Researcher: The target is translation initiation factor IF-1: MPKDDSIEVEGTVMEPLPNAMFRVVLDNGHKVLAHISGKMRMHFIRILPGDKVKVELSPYDLTRGRITYRAK

The starting nanobody, numbered sequentially along its chain, is: QVQLVESGGGLAQAGGSLRLSCAASGRTSNILTVAWFRQPPGKEREFVAAGWVDGPTTYYADSVKGRFTISRDNAKNTVYLQMNSLKPEDTAVYYCAASATVDNSELNREIYWGQGTQVTVSS

Folding the sequences together gives this model.
């Protein structure tokens, strides 16, 4: 299932960046740039520093991803 | 600004092994991540393996996990794919890919691709 071959990881939001991006530190220590998913944007989910999140990494560029879930 | 050249493809028997190499040149210090993809005959390109250049964490597609190993020699700017226990379904053109920063900007990335190397596994 090549289209669904996603790389999901967990991390903590460090800071907001321009253009609705966020810097996230993954549990493995790497820093990535991530945007929120369209679904979360449609539900007006706010992302704050310190939030625990799931990030779907691009296999084309592991330093980029999409935040798909925010834990409380 | 980065060029990638794959080598090491060829013909192998089922159960055999091959090692692919991907030599990077140009502004290689800007490379952040490396990956292998493959395109089987008549199918779309699919993910195989990926990792960061500055850490040990790697990811594999389920279909190759336990059989293939991505590695790199940063001093030689070379990425490897060790392919063991080859199967006919591993037949594909294998592509090396790398993401790199552009203009020393942490926010700007470019993805570079090699030309591909053919791997054919006969039963």
């Amino acid at each position: 299932m090549p289209k669904d071959d996603s790389i999901e990881v967990e991390g903590t939001v460090m800071e907001p960046l321009p253009n609705a991006m966020f810097r996230v530190v993954l549990d493995n220590g790497h820093k990535v740039l991530a945007h929120i998913s369209g679904k979360m944007r449609m539900h007006f989910i706010r992302i704050l520093p310190g939030d625990k999140v799931k990030v779907e990494l691009s296999p084309y560029d592991l330093t980029r991803g999409r935040i798909t879930y925010r834990a409380k | 600004q980065v060029q990638l050249v794959e080598s090491g493809g060829g013909l192998a028997q089922a159960g055999g092994s091959l090692r692919l190499s991907c030599a990077a040149s140009g502004r290689t210090s800007n490379i952040l991540t490396v990956a292998w993809f493959r395109q089987p005959p008549g199918k779309e390109r699919e993910f195989v393996a990926a990792g960061w250049v500055d850490g040990p964490t790697t990811y594999y597609a389920d279909s190759v996990k336990g059989r293939f190993t991505i590695s790199r020699d940063n001093a030689k700017n070379t990425v490897y794919l060790q392919m063991n226990s080859l199967k006919p379904e591993d037949t594909a053109v294998y592509y090396c890919a790398a993401s790199a920063t552009v203009d020393n900007s942490e926010l700007n990335r470019e993805i570079y691709w090699g030309q591909g190397t053919q791997v054919t596994v006969s039963s």

None of these binders has been made or tested, so all structures and outcomes are predictions.

The first step is A50V with R109Y. True or false: relative to the starting design, these edits would favor binding.

Modeller: False; they are predicted to disfavor it strongly, leaving no reliable pose. The binder's A50 in CDR2 rests against target L62, and its R109 in CDR3 hydrogen-bonds to target T63. Valine may crowd the first contact, or tyrosine may break the second.

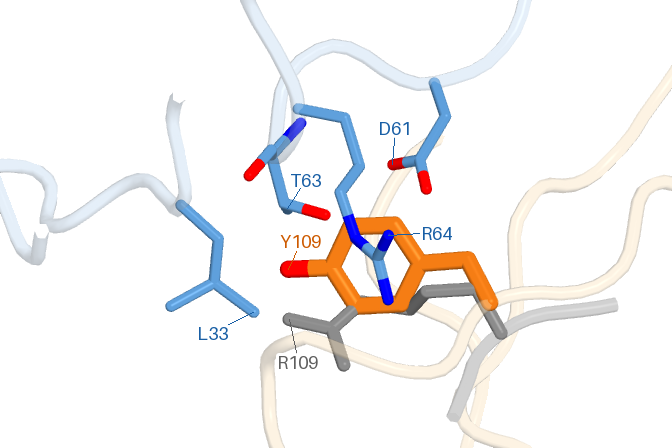
R109Y laid onto the earlier pose near target D61, T63 and R64, with the old side chain gray, the new one orange and target residues blue. Only one of the repeated predictions is pictured each time, with dashes for its possible hydrogen bonds; some don't hold up in repeat predictions, and the text doesn't count them.

Researcher: Do T33S and W52Y together hurt or help?

Modeller: They help predicted binding, and this becomes the current lead. Binder S33 in CDR1 and Y52 in CDR2 each gain a hydrogen bond to the backbone of target L62. The smaller ring gives up target L26 and L57, keeps H30 and L62, and adds T63. Binder Y59 also gains a hydrogen bond to target N28. The new bonds plausibly outweigh the lost packing.

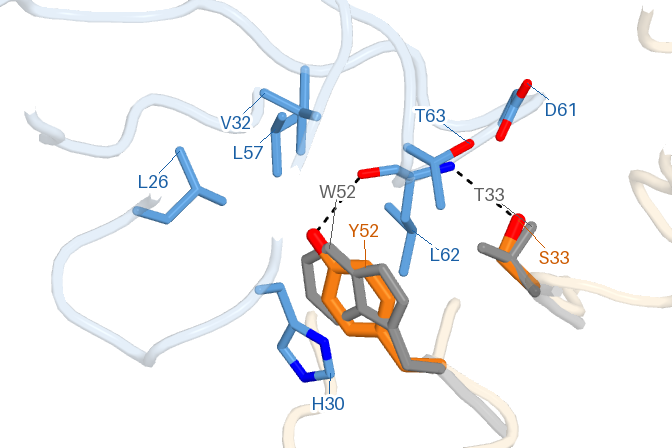
W52Y and T33S beside target H30, L62 and T63.

Researcher: Are L32T and Y52H beneficial, detrimental or neutral?

Modeller: Detrimental in the prediction, so the lead stands. In CDR1, threonine only grazes target T63, where leucine packs. Histidine keeps target H30 and L62 but loses T63 and the backbone hydrogen bond. Both side chains are shorter and may lack the reach.

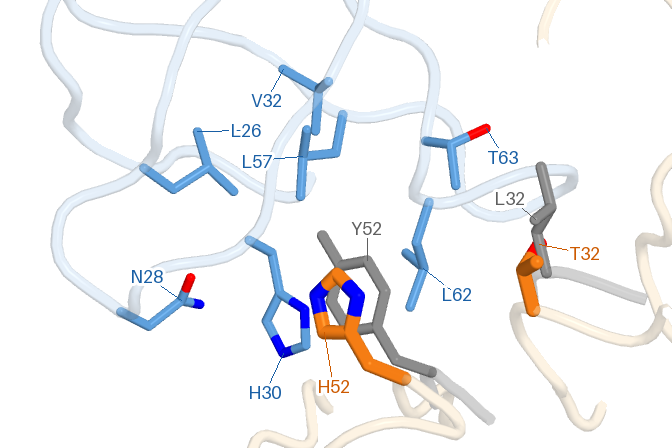
Y52H and L32T near target H30, L62 and T63.

Researcher: Is it correct that G55I with Y59M outperforms the current lead?

Modeller: No; it is predicted to underperform badly, with no dependable placement. Binder G55 in CDR2 only brushes target H30, but Y59 covers a hydrophobic patch of target I7, V9, L57 and L62. Flexible methionine may cover it poorly, or isoleucine may strain the loop.

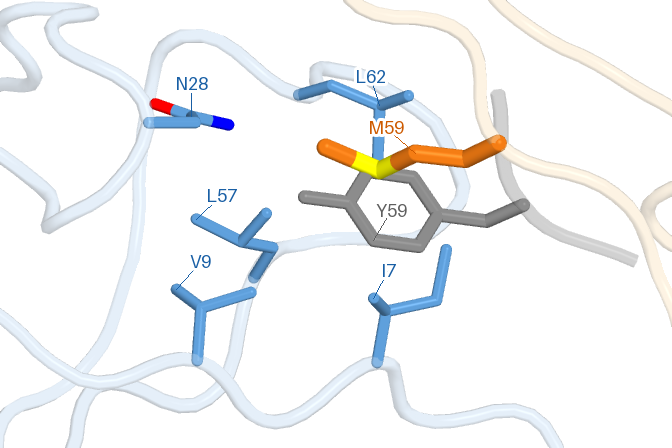
Y59M beside target I7, V9, L57 and L62.

Researcher: With A50M and E106Y, would the complex be more or less stable?

Modeller: Much less stable, by prediction, and the pose is unresolved. Tyrosine cannot form the salt bridge from binder E106 in CDR3 to target R23, and methionine again adds bulk against target L62. Either could be responsible.

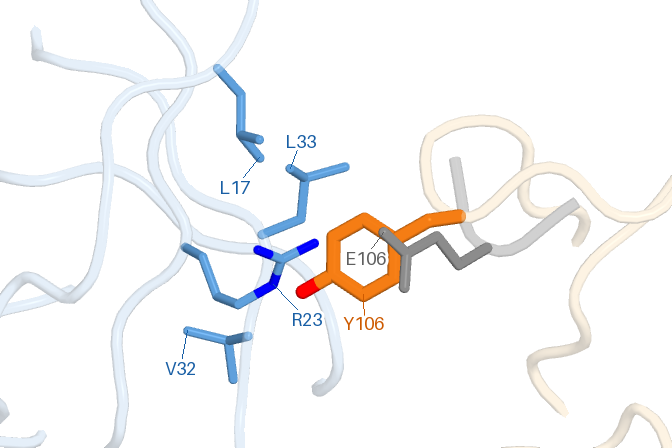
E106Y near target R23 and L33.

Researcher: True or false: S33N, G51P, Y52H and D54N would favor binding.

Modeller: False; predicted binding is far worse, without a settled pose. Both binder side chains that hydrogen-bond to the backbone of target L62 are replaced. G51 and D54 hardly meet the target, though proline could distort CDR2.

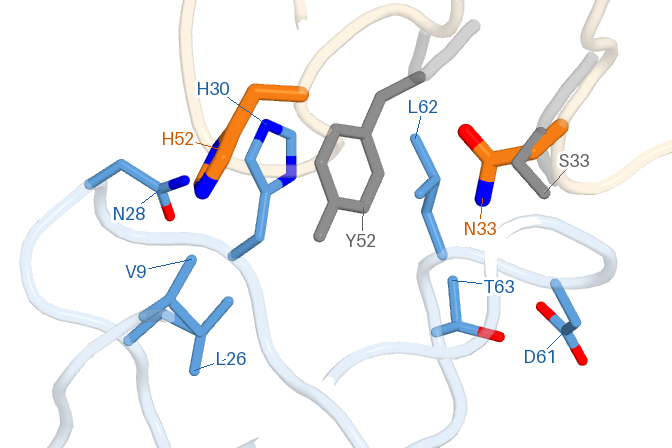
Y52H and S33N laid onto the earlier pose near target H30, L62 and T63.

Researcher: Do G51N, Y52F, D54G and Y59L hurt or help?

Modeller: They are predicted to hurt greatly, and no clear pose emerges. Phenylalanine lacks the hydroxyl that presumably links binder Y52 to target L62, while leucine removes the ring from the target's hydrophobic patch. Moving a glycine may also reshape CDR2.

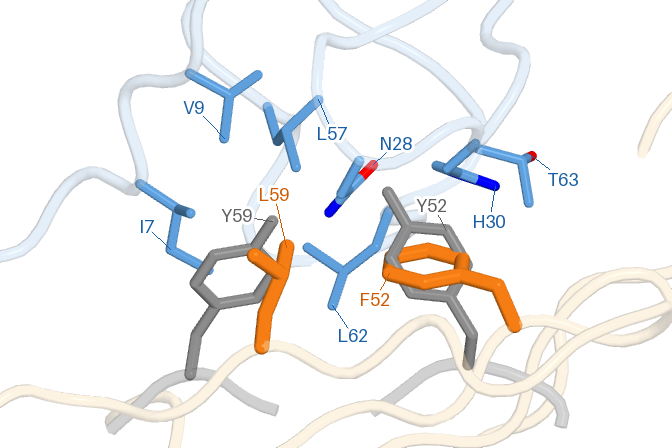
Y52F and Y59L near target I7, V9, H30 and L62.

Researcher: Which label fits Y59V with I111Y?

Modeller: Strongly detrimental in the model, which cannot place the binder reliably. Valine is hydrophobic but probably too short to span target I7, V9, L57 and L62. The bulkier tyrosine may also disturb CDR3, where binder I111 lies against target Y60.

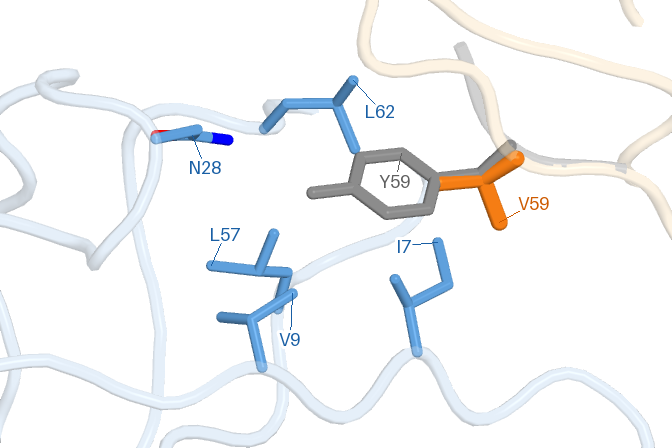
Y59V beside target I7, V9, L57 and L62.

Researcher: Does the variant with T57L, S99N, L107D and R109Y outperform the current lead?

Modeller: It is predicted to fall far short, with no trustworthy pose. Binder T57 only skims target N28 and H30, but the other three anchor CDR3. S99 hydrogen-bonds to target D61, R109 forms a salt bridge with it in this lead, and L107 packs against target L33. Losing that positive charge while adding a negative one could be costly.

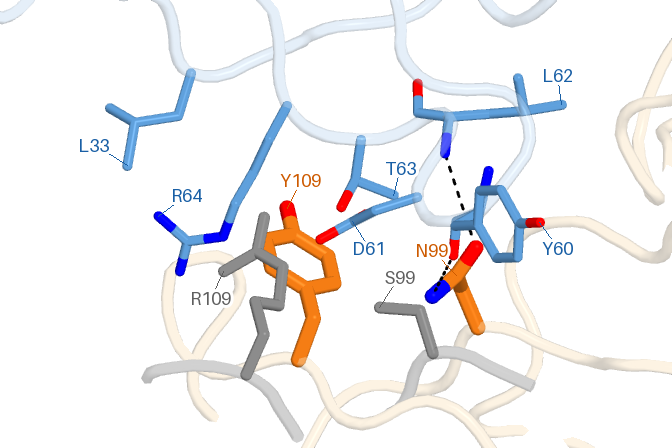
R109Y and S99N near target D61, T63 and R64.

Researcher: Would D54S and Y59N make the complex more or less stable?

Modeller: Far less stable in the prediction, with the placement uncertain. Binder D54 makes little contact, so I suspect asparagine, which is small and polar for the target patch around I7 and V9. The edits aren't separated, though.

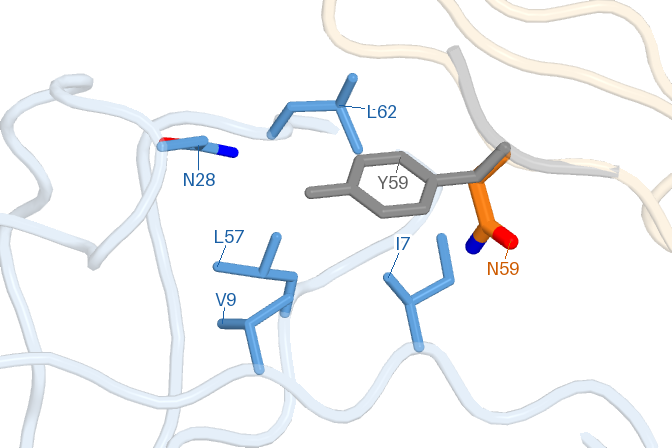
Y59N laid onto the earlier pose near target I7, V9, L57 and L62.

Researcher: True or false: Y59T with I111T would favor binding.

Modeller: False; the pair is expected to disfavor it heavily, and yields no firm pose. Small, polar threonines probably leave both the target's hydrophobic patch and its Y60 poorly covered.

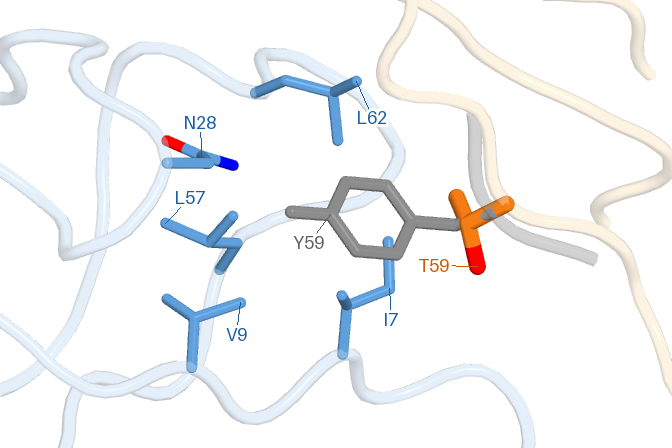
Y59T beside target I7, V9, L57 and L62.

Researcher: Do D54N and L107F hurt or help?

Modeller: They help, according to the prediction, and both enter the current lead. The contacts don't show why. Binder N54 still just brushes target H30, and F107, like leucine, packs against target L33 with a backbone hydrogen bond to R64. A larger hydrophobic surface or the removed charge might contribute.

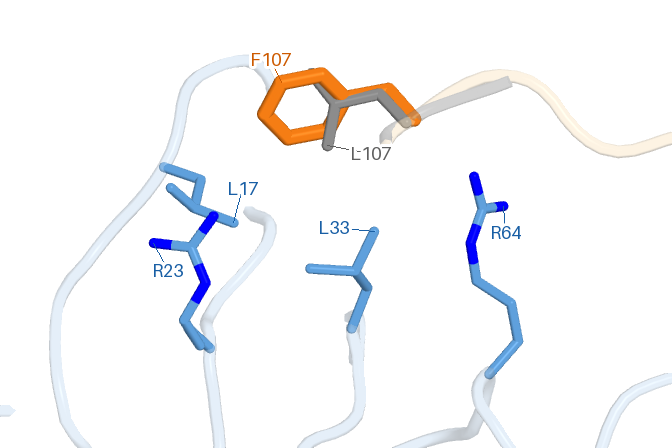
L107F beside target L33 and R64.

Researcher: How would you label G55S, S99T, T101R and E106P?

Modeller: Severely detrimental to predicted binding, with no convincing pose. Proline removes the salt bridge to target R23 and constrains CDR3, while threonine's extra methyl may crowd target D61. Binder G55 and T101 have little or no steady contact, but could affect loop shape.

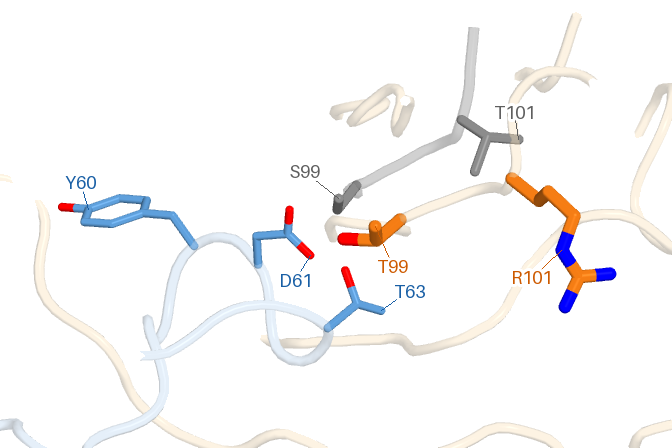
S99T and T101R near target Y60, D61 and T63.

Researcher: Is it correct that N54D with F107D outperforms the current lead?

Modeller: No; it underperforms in the prediction. Binder residue 54 remains marginal. D107 keeps the backbone bond to target R64 but loses L33, and binder Y52 loses target T63. This suggests that position 107 needs a hydrophobic side chain, even with an arginine nearby.

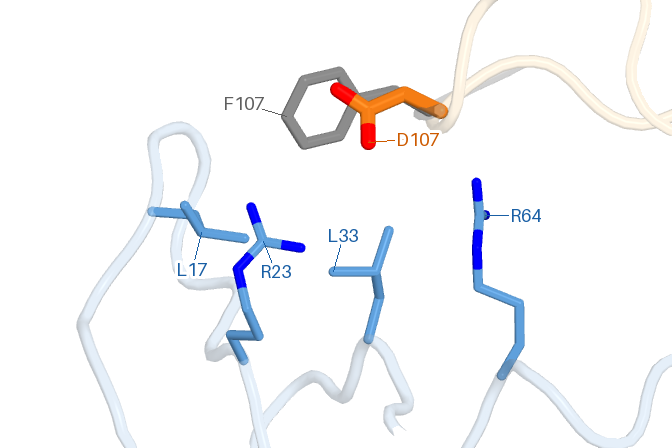
F107D beside target L33 and R64.

Researcher: With F107S and R109T, is the complex more or less stable?

Modeller: Less stable, as modelled. Serine likewise keeps the bond to target R64 and loses L33. Threonine hydrogen-bonds to target D61 but gives up the salt bridge and the bond to T63. Binder E106 also loses target R23, and Y52 loses target T63, so the loosening seems to spread.

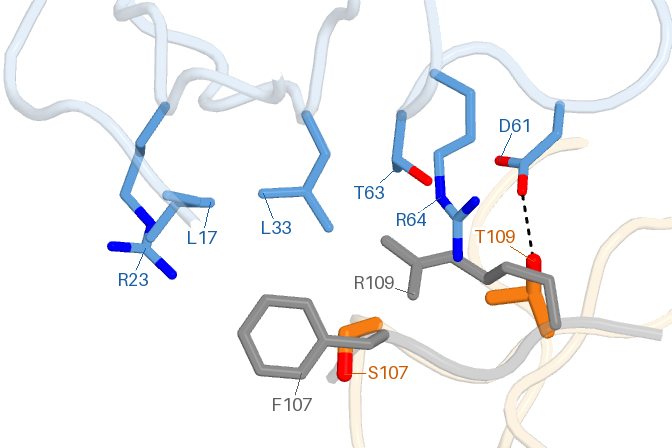
R109T and F107S near target L33, D61, T63 and R64.

Researcher: True or false: N54V, T57V, Y59F and D103G would favor binding.

Modeller: True in the prediction, and all four join the current lead. In CDR2, V54 gains a backbone hydrogen bond to target H30, and V57 packs against target N28 and H30, which threonine only skims. F59 loses the bond to target N28 but still covers the hydrophobic patch, suggesting that the ring matters more than the hydroxyl. G103 in CDR3 has no steady contact. No single edit can be credited.

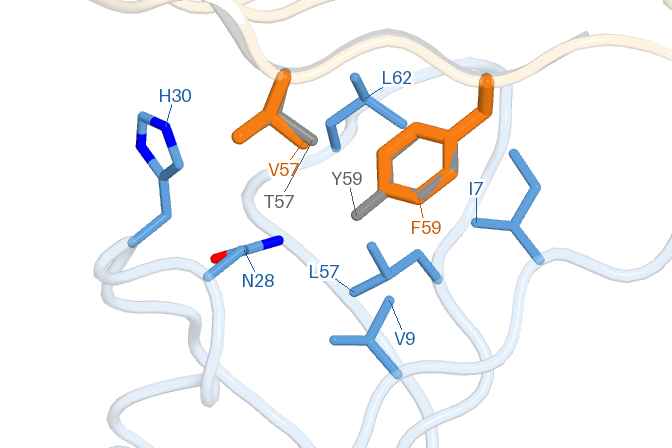
Y59F and T57V near target I7, V9, N28, H30, L57 and L62.

Researcher: Do E106S and R109L hurt or help?

Modeller: They hurt predicted binding badly, and the pose becomes unreliable. Neutral side chains cannot form the salt bridges to target R23 and D61, which probably help hold CDR3 in place.

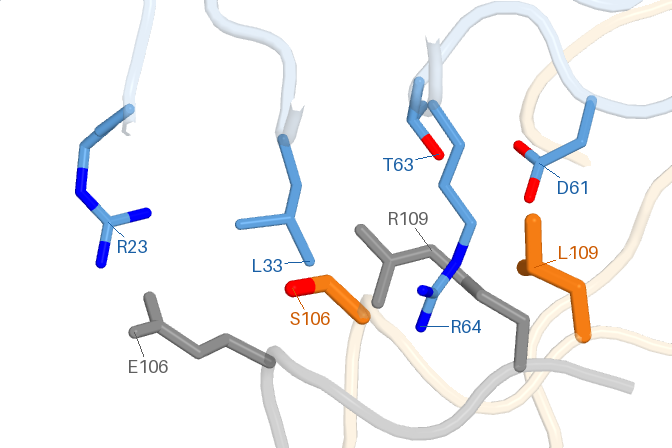
R109L and E106S near target R23, D61 and T63.

Researcher: Which design is best overall?

Modeller: The current lead, carrying T33S, W52Y, D54V, T57V, Y59F, D103G and L107F. It has a confident modelled interface and is predicted to bind far better than the start.

Its sequence is: QVQLVESGGGLAQAGGSLRLSCAASGRTSNILSVAWFRQPPGKEREFVAAGYVVGPVTFYADSVKGRFTISRDNAKNTVYLQMNSLKPEDTAVYYCAASATVGNSEFNREIYWGQGTQVTVSS

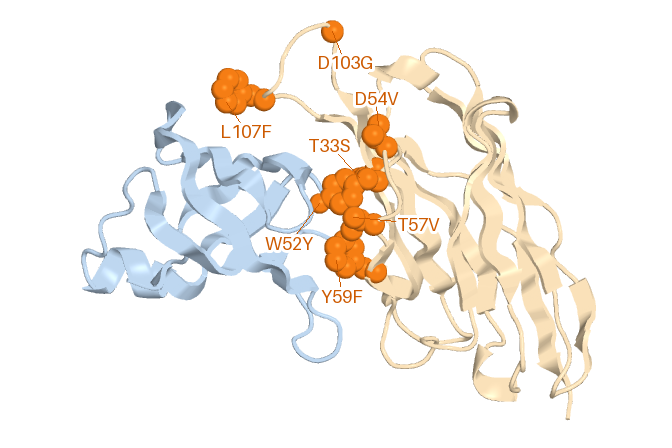
The final complex, with the target pale blue, the binder pale orange and side chains that differ from the start as orange spheres.

Researcher: What does this target want from a binder?

Modeller: The predictions favor a binder that surrounds the target's loop from P59 to T63. Binder S33 and Y52 hydrogen-bond to the backbone of target L62, with small A50 alongside and L32 against target T63. Binder F37, F47, I111 and W113 cover target P59 and Y60.

They also favor an aromatic ring at binder 59 over target I7, V9, L57 and L62, valines at binder 54 and 57 near target H30, and a large hydrophobic residue at binder 107 against target L33. Binder S99 and R109 engage target D61, while binder E106 pairs with target R23.

The changes to avoid in the binder are added bulk at 50, histidine at 52, non-aromatic residues at 59, small polar ones at 107, and loss of the charge at 106 or 109. Every edit comes with others, so these preferences are inferences from the overall pattern.